The target is a bacterial Immunity protein 35 domain-containing protein.

Target sequence: MSKAITLIEAKIKAYAYLKENPVLINRMELIIIDEYTIEFEYGWAFFYQTKKFIETGDIFDAIVVGALIVNKFTGNLFETGTARTAEEYIEEYVEECRSKF

Starting minibinder sequence: MKFLKPSDLNIQILILAVVEAFKEKDKDRLKEFFKVNGLDPDIEKAALSGLEAALEEGFDEDEVMDVMADRLSPVFSKKIIEEFRDEWYREVNQ

Here is the predicted structure of the unmutated complex.
């Protein structure tokens, strides 16, 4: 099993992913909200939002996106859906990781 | 802005956008929000149809919450719907 990456390395990967994903019309600047980060057995779930919403508080400046999971052992990224809680998606992710073990 | 449950930031933002569009009576602003976000078409349809019904019928805040919870229940988990109810009450009781 590969050495686990650090939180700092995982966050760098997360930001790289966000910059390479041009799905958003405005290519808005995105910020990971560090105090919301969830660490779990296989890595981290990062939560992110537009800088504009953080600055303005106008809900229509926000985006609706899933959490961004970074696996600490593989470095793979997975963006969750938005129809479940993050805890529900993390549980599903953990079960899938354990079934592949 | 402070959210009650950071792990649910994504869904709380969706819910608050619907609430704000209802308060403004501005369905088109909610449509533009969904266009930018590229949400699941089933979620978009449920949210917009709930807002349209609420505006056409002249529902009060409690009726809107019930309609929205009903329209969103097929596309969201039960836990998410309960968090929607909690956030709605917070917004309307400010």
């Amino acid at each position: 099993m590969s050495k686990a990456i650090t939180l700092i390395e995982a966050k760098i990967k997360a930001y790289a992913y966000l910059k390479e994903n041009p799905v958003l019309i405005n290519r808005m600047e995105l910020i990971i909200i560090d105090e919301y980060t969830i660490e779990f057995e296989y890595g981290w779930a990062f939560f992110y939002q537009t800088k504009k919403f953080i600055e303005t508080g106008d809900i229509f400046d926000a985006i609706v996106v899933g959490a961004l999971i970074v696996n600490k052992f593989t470095g793979n990224l997975f963006e969750t859906g938005t129809a479940r809680t993050a805890e529900e998606y993390i549980e599903e992710y953990v079960e899938e990781c354990r079934s592949k073990f | 802005m402070k959210f009650l449950k950071p792990s649910d930031l994504n869904i709380q933002i969706l819910i608050l956008a619907v609430v704000e569009a209802f308060k403004e009576k501005d369905k088109d602003r909610l449509k533009e929000f969904f266009k930018v976000n590229g949400l699941d078409p089933d979620i978009e349809k449920a949210a917009l149809s709930g807002l349209e019904a609420a505006l056409e019928e002249g529902f009060d805040e409690d009726e809107v919450m019930d309609v929205m919870a009903d329209r969103l229940s097929p596309v969201f988990s039960k836990k998410i719907i309960e968090e929607f109810r909690d956030e709605w009450y917070r917004e309307v009781n400010q």

All structures and outcomes here were computed rather than measured, with each effect judged by comparing the scores of predicted interfaces.

## Mutant 1: N10Q

The binder's Asn10, in helix 1, rested against the target's Val65 and Thr82. Replacing it with glutamine left the score about level, so the starting design remained the incumbent. Gln10 kept those contacts, reached target Gly66 and hydrogen-bonded to the Val65 backbone, while binder Ala17 met target Ile59. The added contacts brought no evident benefit.

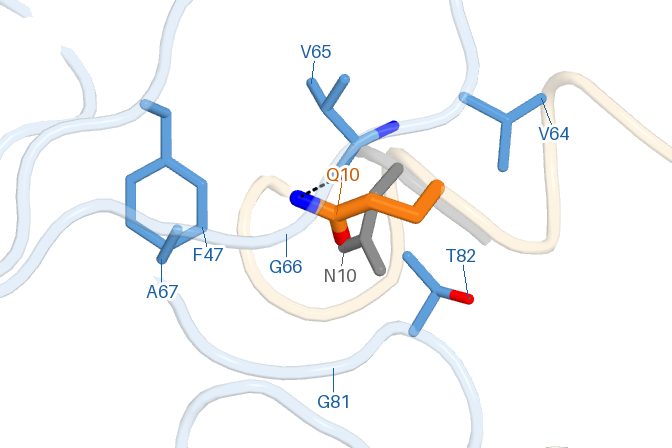
N10Q near target Val65, Gly66 and Thr82, with the old side chain in gray, the new one in orange and target residues in blue. Here and below, any dashes link polar atoms that lie close in one sampled model; some don't hold up in repeat predictions, and the text doesn't count them.

## Mutant 2: K5R and R29F

Binder Lys5, in a loop, had no stable contact with the target, whereas Arg29 in helix 2 formed a salt bridge with target Asp58 and leaned on Phe60. The double mutant was inferior by the score and was dropped. It could not be placed reliably on the target, so contacts offered no explanation, and neither replacement could be blamed alone.

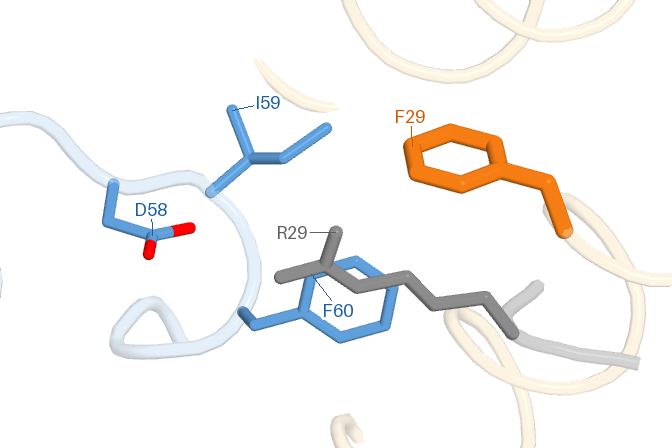
R29F beside target Asp58, Ile59 and Phe60.

## Mutant 3: N10P

Proline took the place of binder Asn10, the neighbor of target Val65 and Thr82. This mutant was superior by the score and became the incumbent. Pro10 touched only Thr82, and binder Ala17 again met target Ile59. Since that contact had also appeared with glutamine, a likelier explanation is that proline, which restricts the backbone and often suits the start of a helix, steadied helix 1.

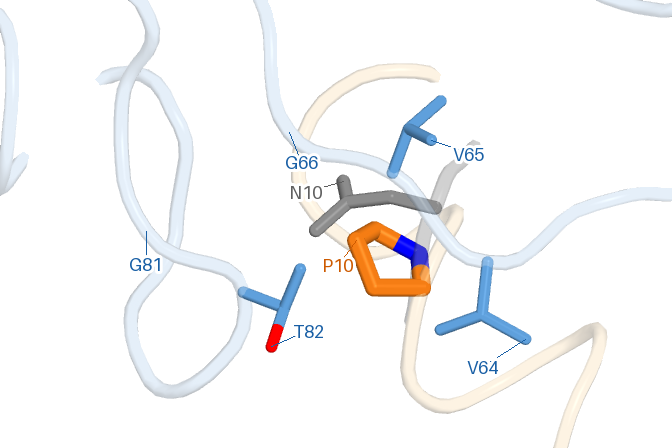
N10P with target Val64, Val65 and Thr82.

## Mutant 4: M65V and K79R

In the binder, Met65 of helix 4 made no lasting target contact, and Lys79 of helix 5 lay against target Thr85 and Glu88. Together, the replacements proved superior by the score, and both were carried forward. Val65 stayed out of the interface, while Arg79 formed salt bridges with target Glu88 and Glu91. Arginine's broad, charged tip plausibly suited this acidic helix, although a contribution from Val65 could not be excluded.

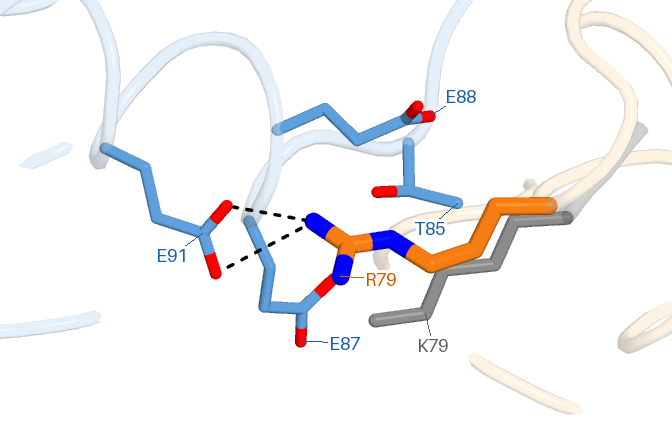
K79R among target Thr85, Glu87, Glu88 and Glu91.

## Mutant 5: E20L and F76I

Binder Glu20, in helix 1, sat against target Ile59 and Phe60, and the binder's loop residue Phe76 covered target Thr82 and Ala83. By the score, this pair was far inferior to the incumbent. No trustworthy arrangement of the complex emerged. Isoleucine may have been a poor substitute for the broad aromatic ring, but its effect could not be separated from that of Leu20.

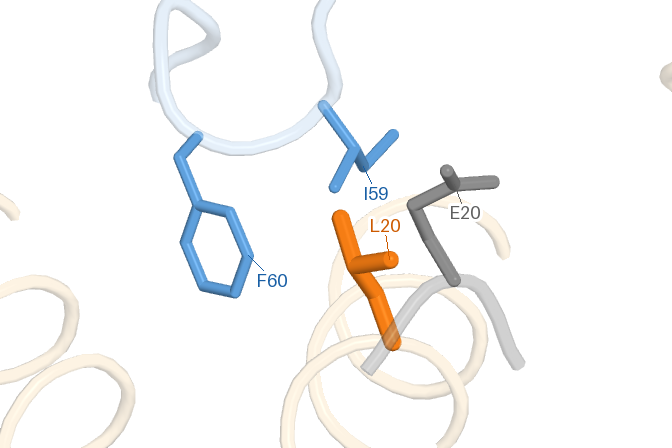
E20L next to target Ile59 and Phe60.

## Mutant 6: P6K

Lysine replaced binder Pro6, a loop residue that touched target Tyr36. The score was essentially unchanged, and proline stayed. Lys6 still met Tyr36 and extended to target Ile38, suggesting that its hydrocarbon stem could stand in for the proline ring.

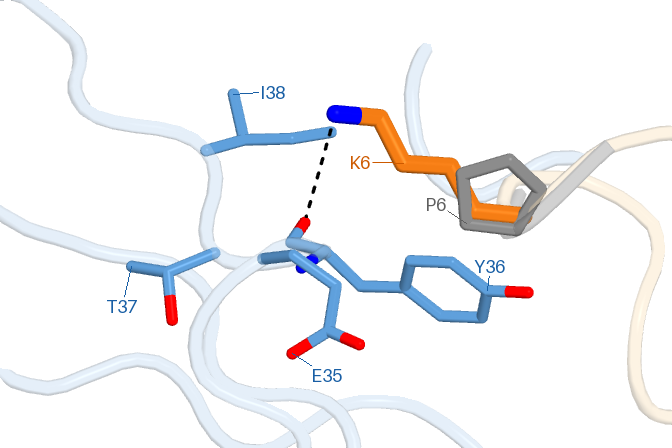
P6K alongside target Tyr36 and Ile38.

## Mutant 7: S7Q

In the incumbent, the binder's loop residue Ser7 nestled against target Ala86, shared a backbone hydrogen bond with it, and also hydrogen-bonded to target Glu87. Glutamine here gave a mutant that was inferior by the score. Gln7 still touched Ala86, but the hydrogen bonds were gone. Serine's short reach probably placed its hydroxyl where the longer amide could not follow.

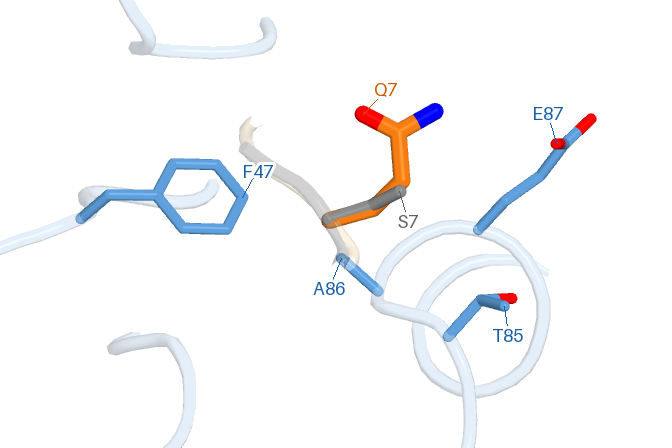
S7Q with target Phe47, Ala86 and Glu87.

## Mutant 8: I13A and F76T

These replacements shrank two hydrophobic binder residues: Ile13 of helix 1, lodged among target Ile59, Ala62 and Val64, and Phe76, which lay over target Thr82 and Ala83. The result was markedly inferior by the score and was discarded. The prediction gave no dependable binding geometry. Loss of buried nonpolar surface is a reasonable guess at the cause, though each position's share remained unknown.

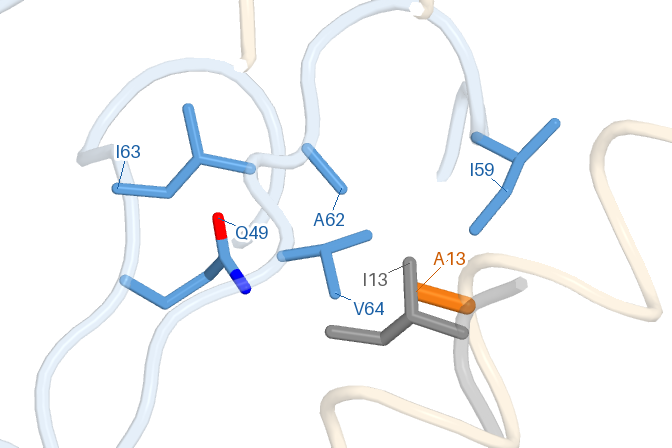
I13A amid target Ile59, Ala62, Ile63 and Val64.

## Mutant 9: E83Q

Binder Glu83, in helix 5, sat close to another negative charge, the target's Glu87. Its replacement with glutamine was superior by the score, making this the new incumbent. Gln83 only grazed target Thr85. The gain therefore probably came from relieving charge repulsion, since glutamine has nearly the shape of glutamate but is neutral.

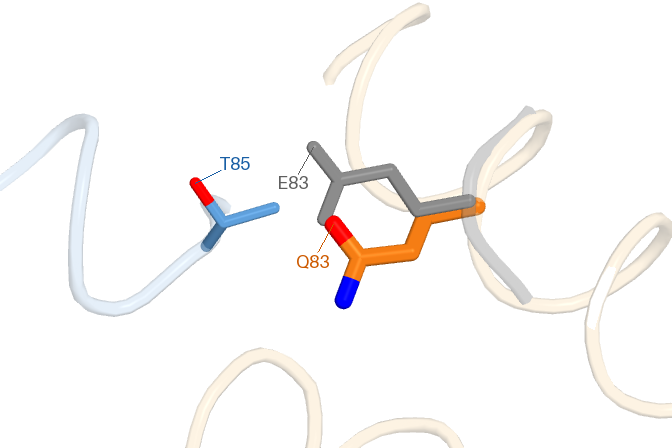
E83Q near target Thr85.

## Mutant 10: E20A

Binder Glu20, lying along target Ile59 and Phe60, was trimmed to alanine. Mutant and incumbent were comparable by the score, so glutamate was retained. Ala20 touched only Phe60, and binder Ile13 picked up target Ile63. Apparently the carboxylate contributed little beside this hydrophobic patch.

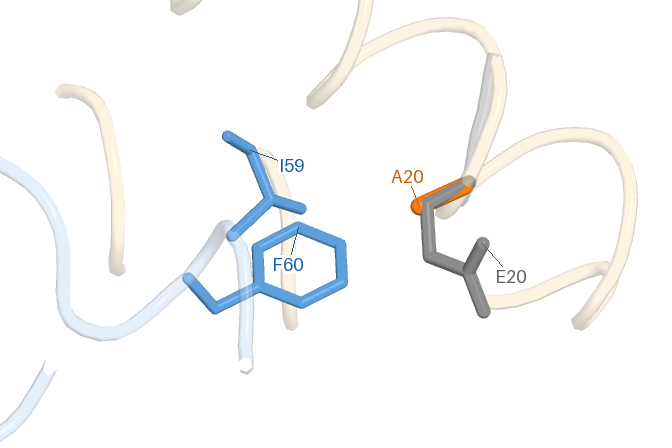
E20A facing target Ile59 and Phe60.

## Mutant 11: S7Q

Glutamine again replaced binder Ser7, now in a design carrying Gln83, where the serine still hydrogen-bonded to target Glu87 and the Ala86 backbone. Once more the mutant was inferior by the score. Gln7 merely brushed target Phe47 and Ala86. Removing the repulsion near Glu87 had seemingly not made serine's bonding dispensable.

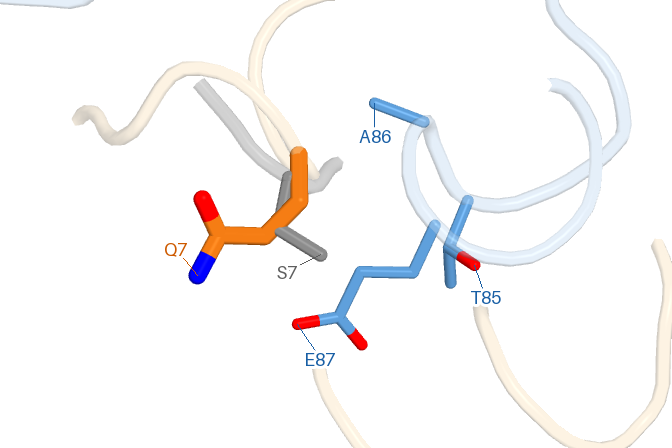
S7Q beside target Thr85, Ala86 and Glu87.

## Mutant 12: E20R

This replacement reversed the charge of binder Glu20, next to target Ile59 and Phe60. It was neither superior nor inferior by the score, and the incumbent stood. Arg20 kept those contacts and formed a salt bridge with target Asp58, but binder Arg29 lost its own bridge to that residue. One arginine appeared simply to take over from the other.

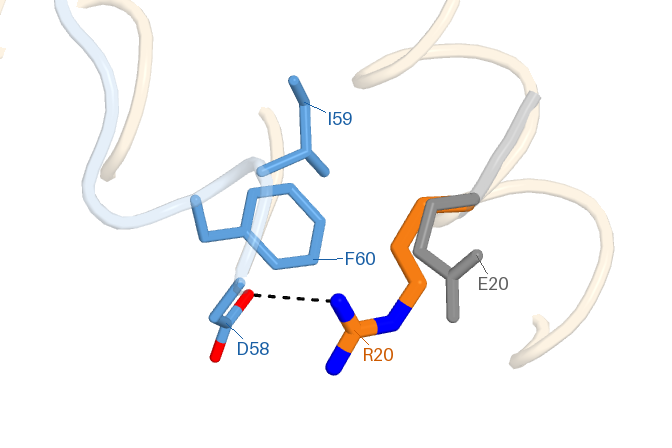
E20R with target Asp58, Ile59 and Phe60.

## Mutant 13: S7Q and R29K

Binder Ser7, bonded to target Ala86 and Glu87, was replaced along with binder Arg29, the partner of target Asp58 and Phe60. The score rated the combination inferior. Gln7 lay against target Thr85 and Ala86 without hydrogen bonds, and Lys29 kept only Phe60. Elsewhere, binder Leu4 lost a backbone hydrogen bond to target Tyr36, while binder Phe3 met target Phe53 and binder Arg79 gained a salt bridge to target Glu87. Given its earlier showing alone, S7Q was the likelier cause.

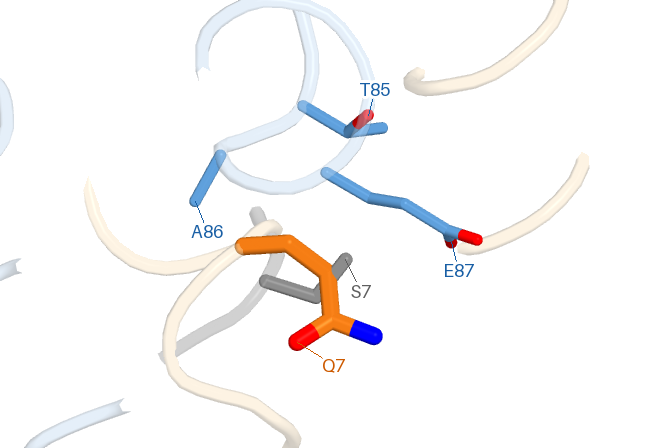
S7Q from this pair, near target Thr85, Ala86 and Glu87.

## Mutant 14: S7Q and I80M

Here the replacement of binder Ser7, at target Ala86 and Glu87, accompanied that of binder Ile80, which sat in helix 5 against target Ala83, Arg84 and Thr85. This mutant also came out inferior by the score, leaving the incumbent in place. Met80 lost touch with Ala83. Gln7 preserved the backbone bond to Ala86 but not the bond to Glu87, a loss shared by every S7Q mutant and thus the most consistent explanation.

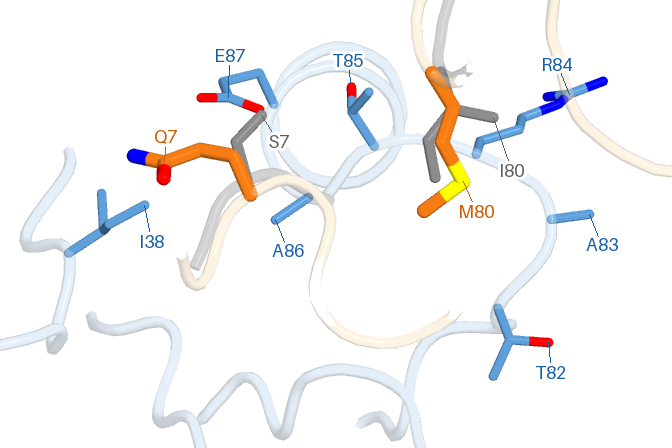
I80M and S7Q along the target stretch from Thr82 to Glu87.

## Mutant 15: R29K

Lysine alone replaced binder Arg29, which paired with target Asp58 and rested on Phe60. The score showed no real difference, and arginine was kept. Lys29 held on to Phe60 without the salt bridge, implying that the bridge mattered little and reinforcing the case against S7Q in mutant 13.

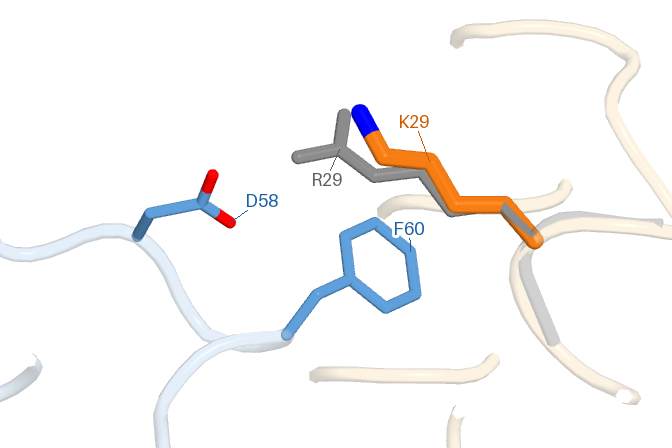
R29K next to target Asp58 and Phe60.

## Mutant 16: P6Q

Binder Pro6, by now in contact with target Tyr36 and Phe47, became glutamine. The mutant roughly tied with the incumbent and was not adopted. Gln6 maintained those contacts and added a hydrogen bond to the Tyr36 backbone. As with lysine, this loop position seemed tolerant of a longer, polar side chain.

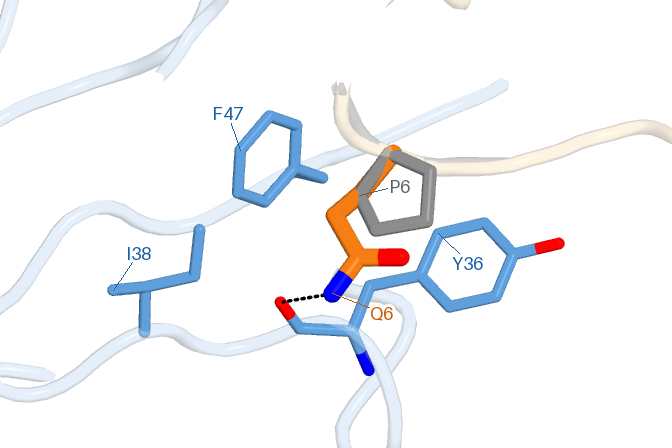
P6Q among target Tyr36, Ile38 and Phe47.

## Mutant 17: G38Q

Glutamine replaced binder Gly38, a loop residue with no persistent target contact. By the score it was on a par with the incumbent, so glycine remained. Gln38 reached target Ile25, while binder Ile13 and Ala21 gained contacts with target Ile63 and Phe60, respectively. The contacts did not explain why the score stayed level.

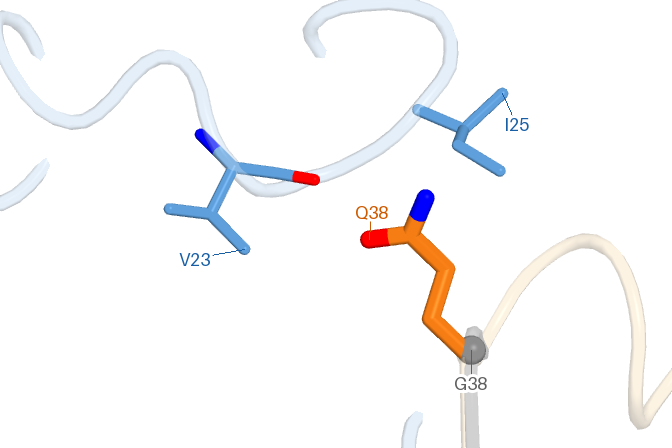
G38Q near target Val23 and Ile25.

## What the target wants from a binder

The best design was mutant 9, carrying N10P, M65V, K79R and E83Q. It was far superior to the start by the score, and its interface was predicted with confidence.

Final sequence: MKFLKPSDLPIQILILAVVEAFKEKDKDRLKEFFKVNGLDPDIEKAALSGLEAALEEGFDEDEVVDVMADRLSPVFSKRIIEQFRDEWYREVNQ

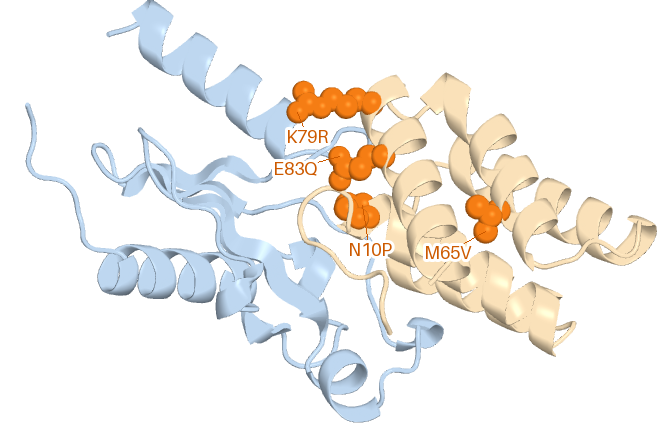
The whole final complex, with the target in pale blue, the binder in pale orange and side chains that differ from the start as orange spheres.

The predictions favored nonpolar cover for the target stretch from Ile59 to Val64, supplied by binder Ile13, Leu16, Ala17, Phe33 and Leu39, with Asn37 bonding to the target backbone. Along target Thr82 to Thr85, they favored proline at binder position 10 and retained the bulky Phe76 and Ile80. Small hydroxyl-bearing residues, binder Ser7 and Ser77, bonded to the nearby target backbone and to Glu87 and Glu88, respectively. Facing that acidic target helix, the preferred design had a neutral amide at position 83 and arginine at 79, the latter tested only alongside Val65.

The modelled results argued against glutamine at binder position 7 and negative charge at 83. They also disfavored the pairs I13A with F76T, E20L with F76I, and K5R with R29F, without isolating a culprit in any. Binder positions 6, 20, 29 and 38 tolerated the single replacements tried, but extra contacts alone did not improve predicted binding.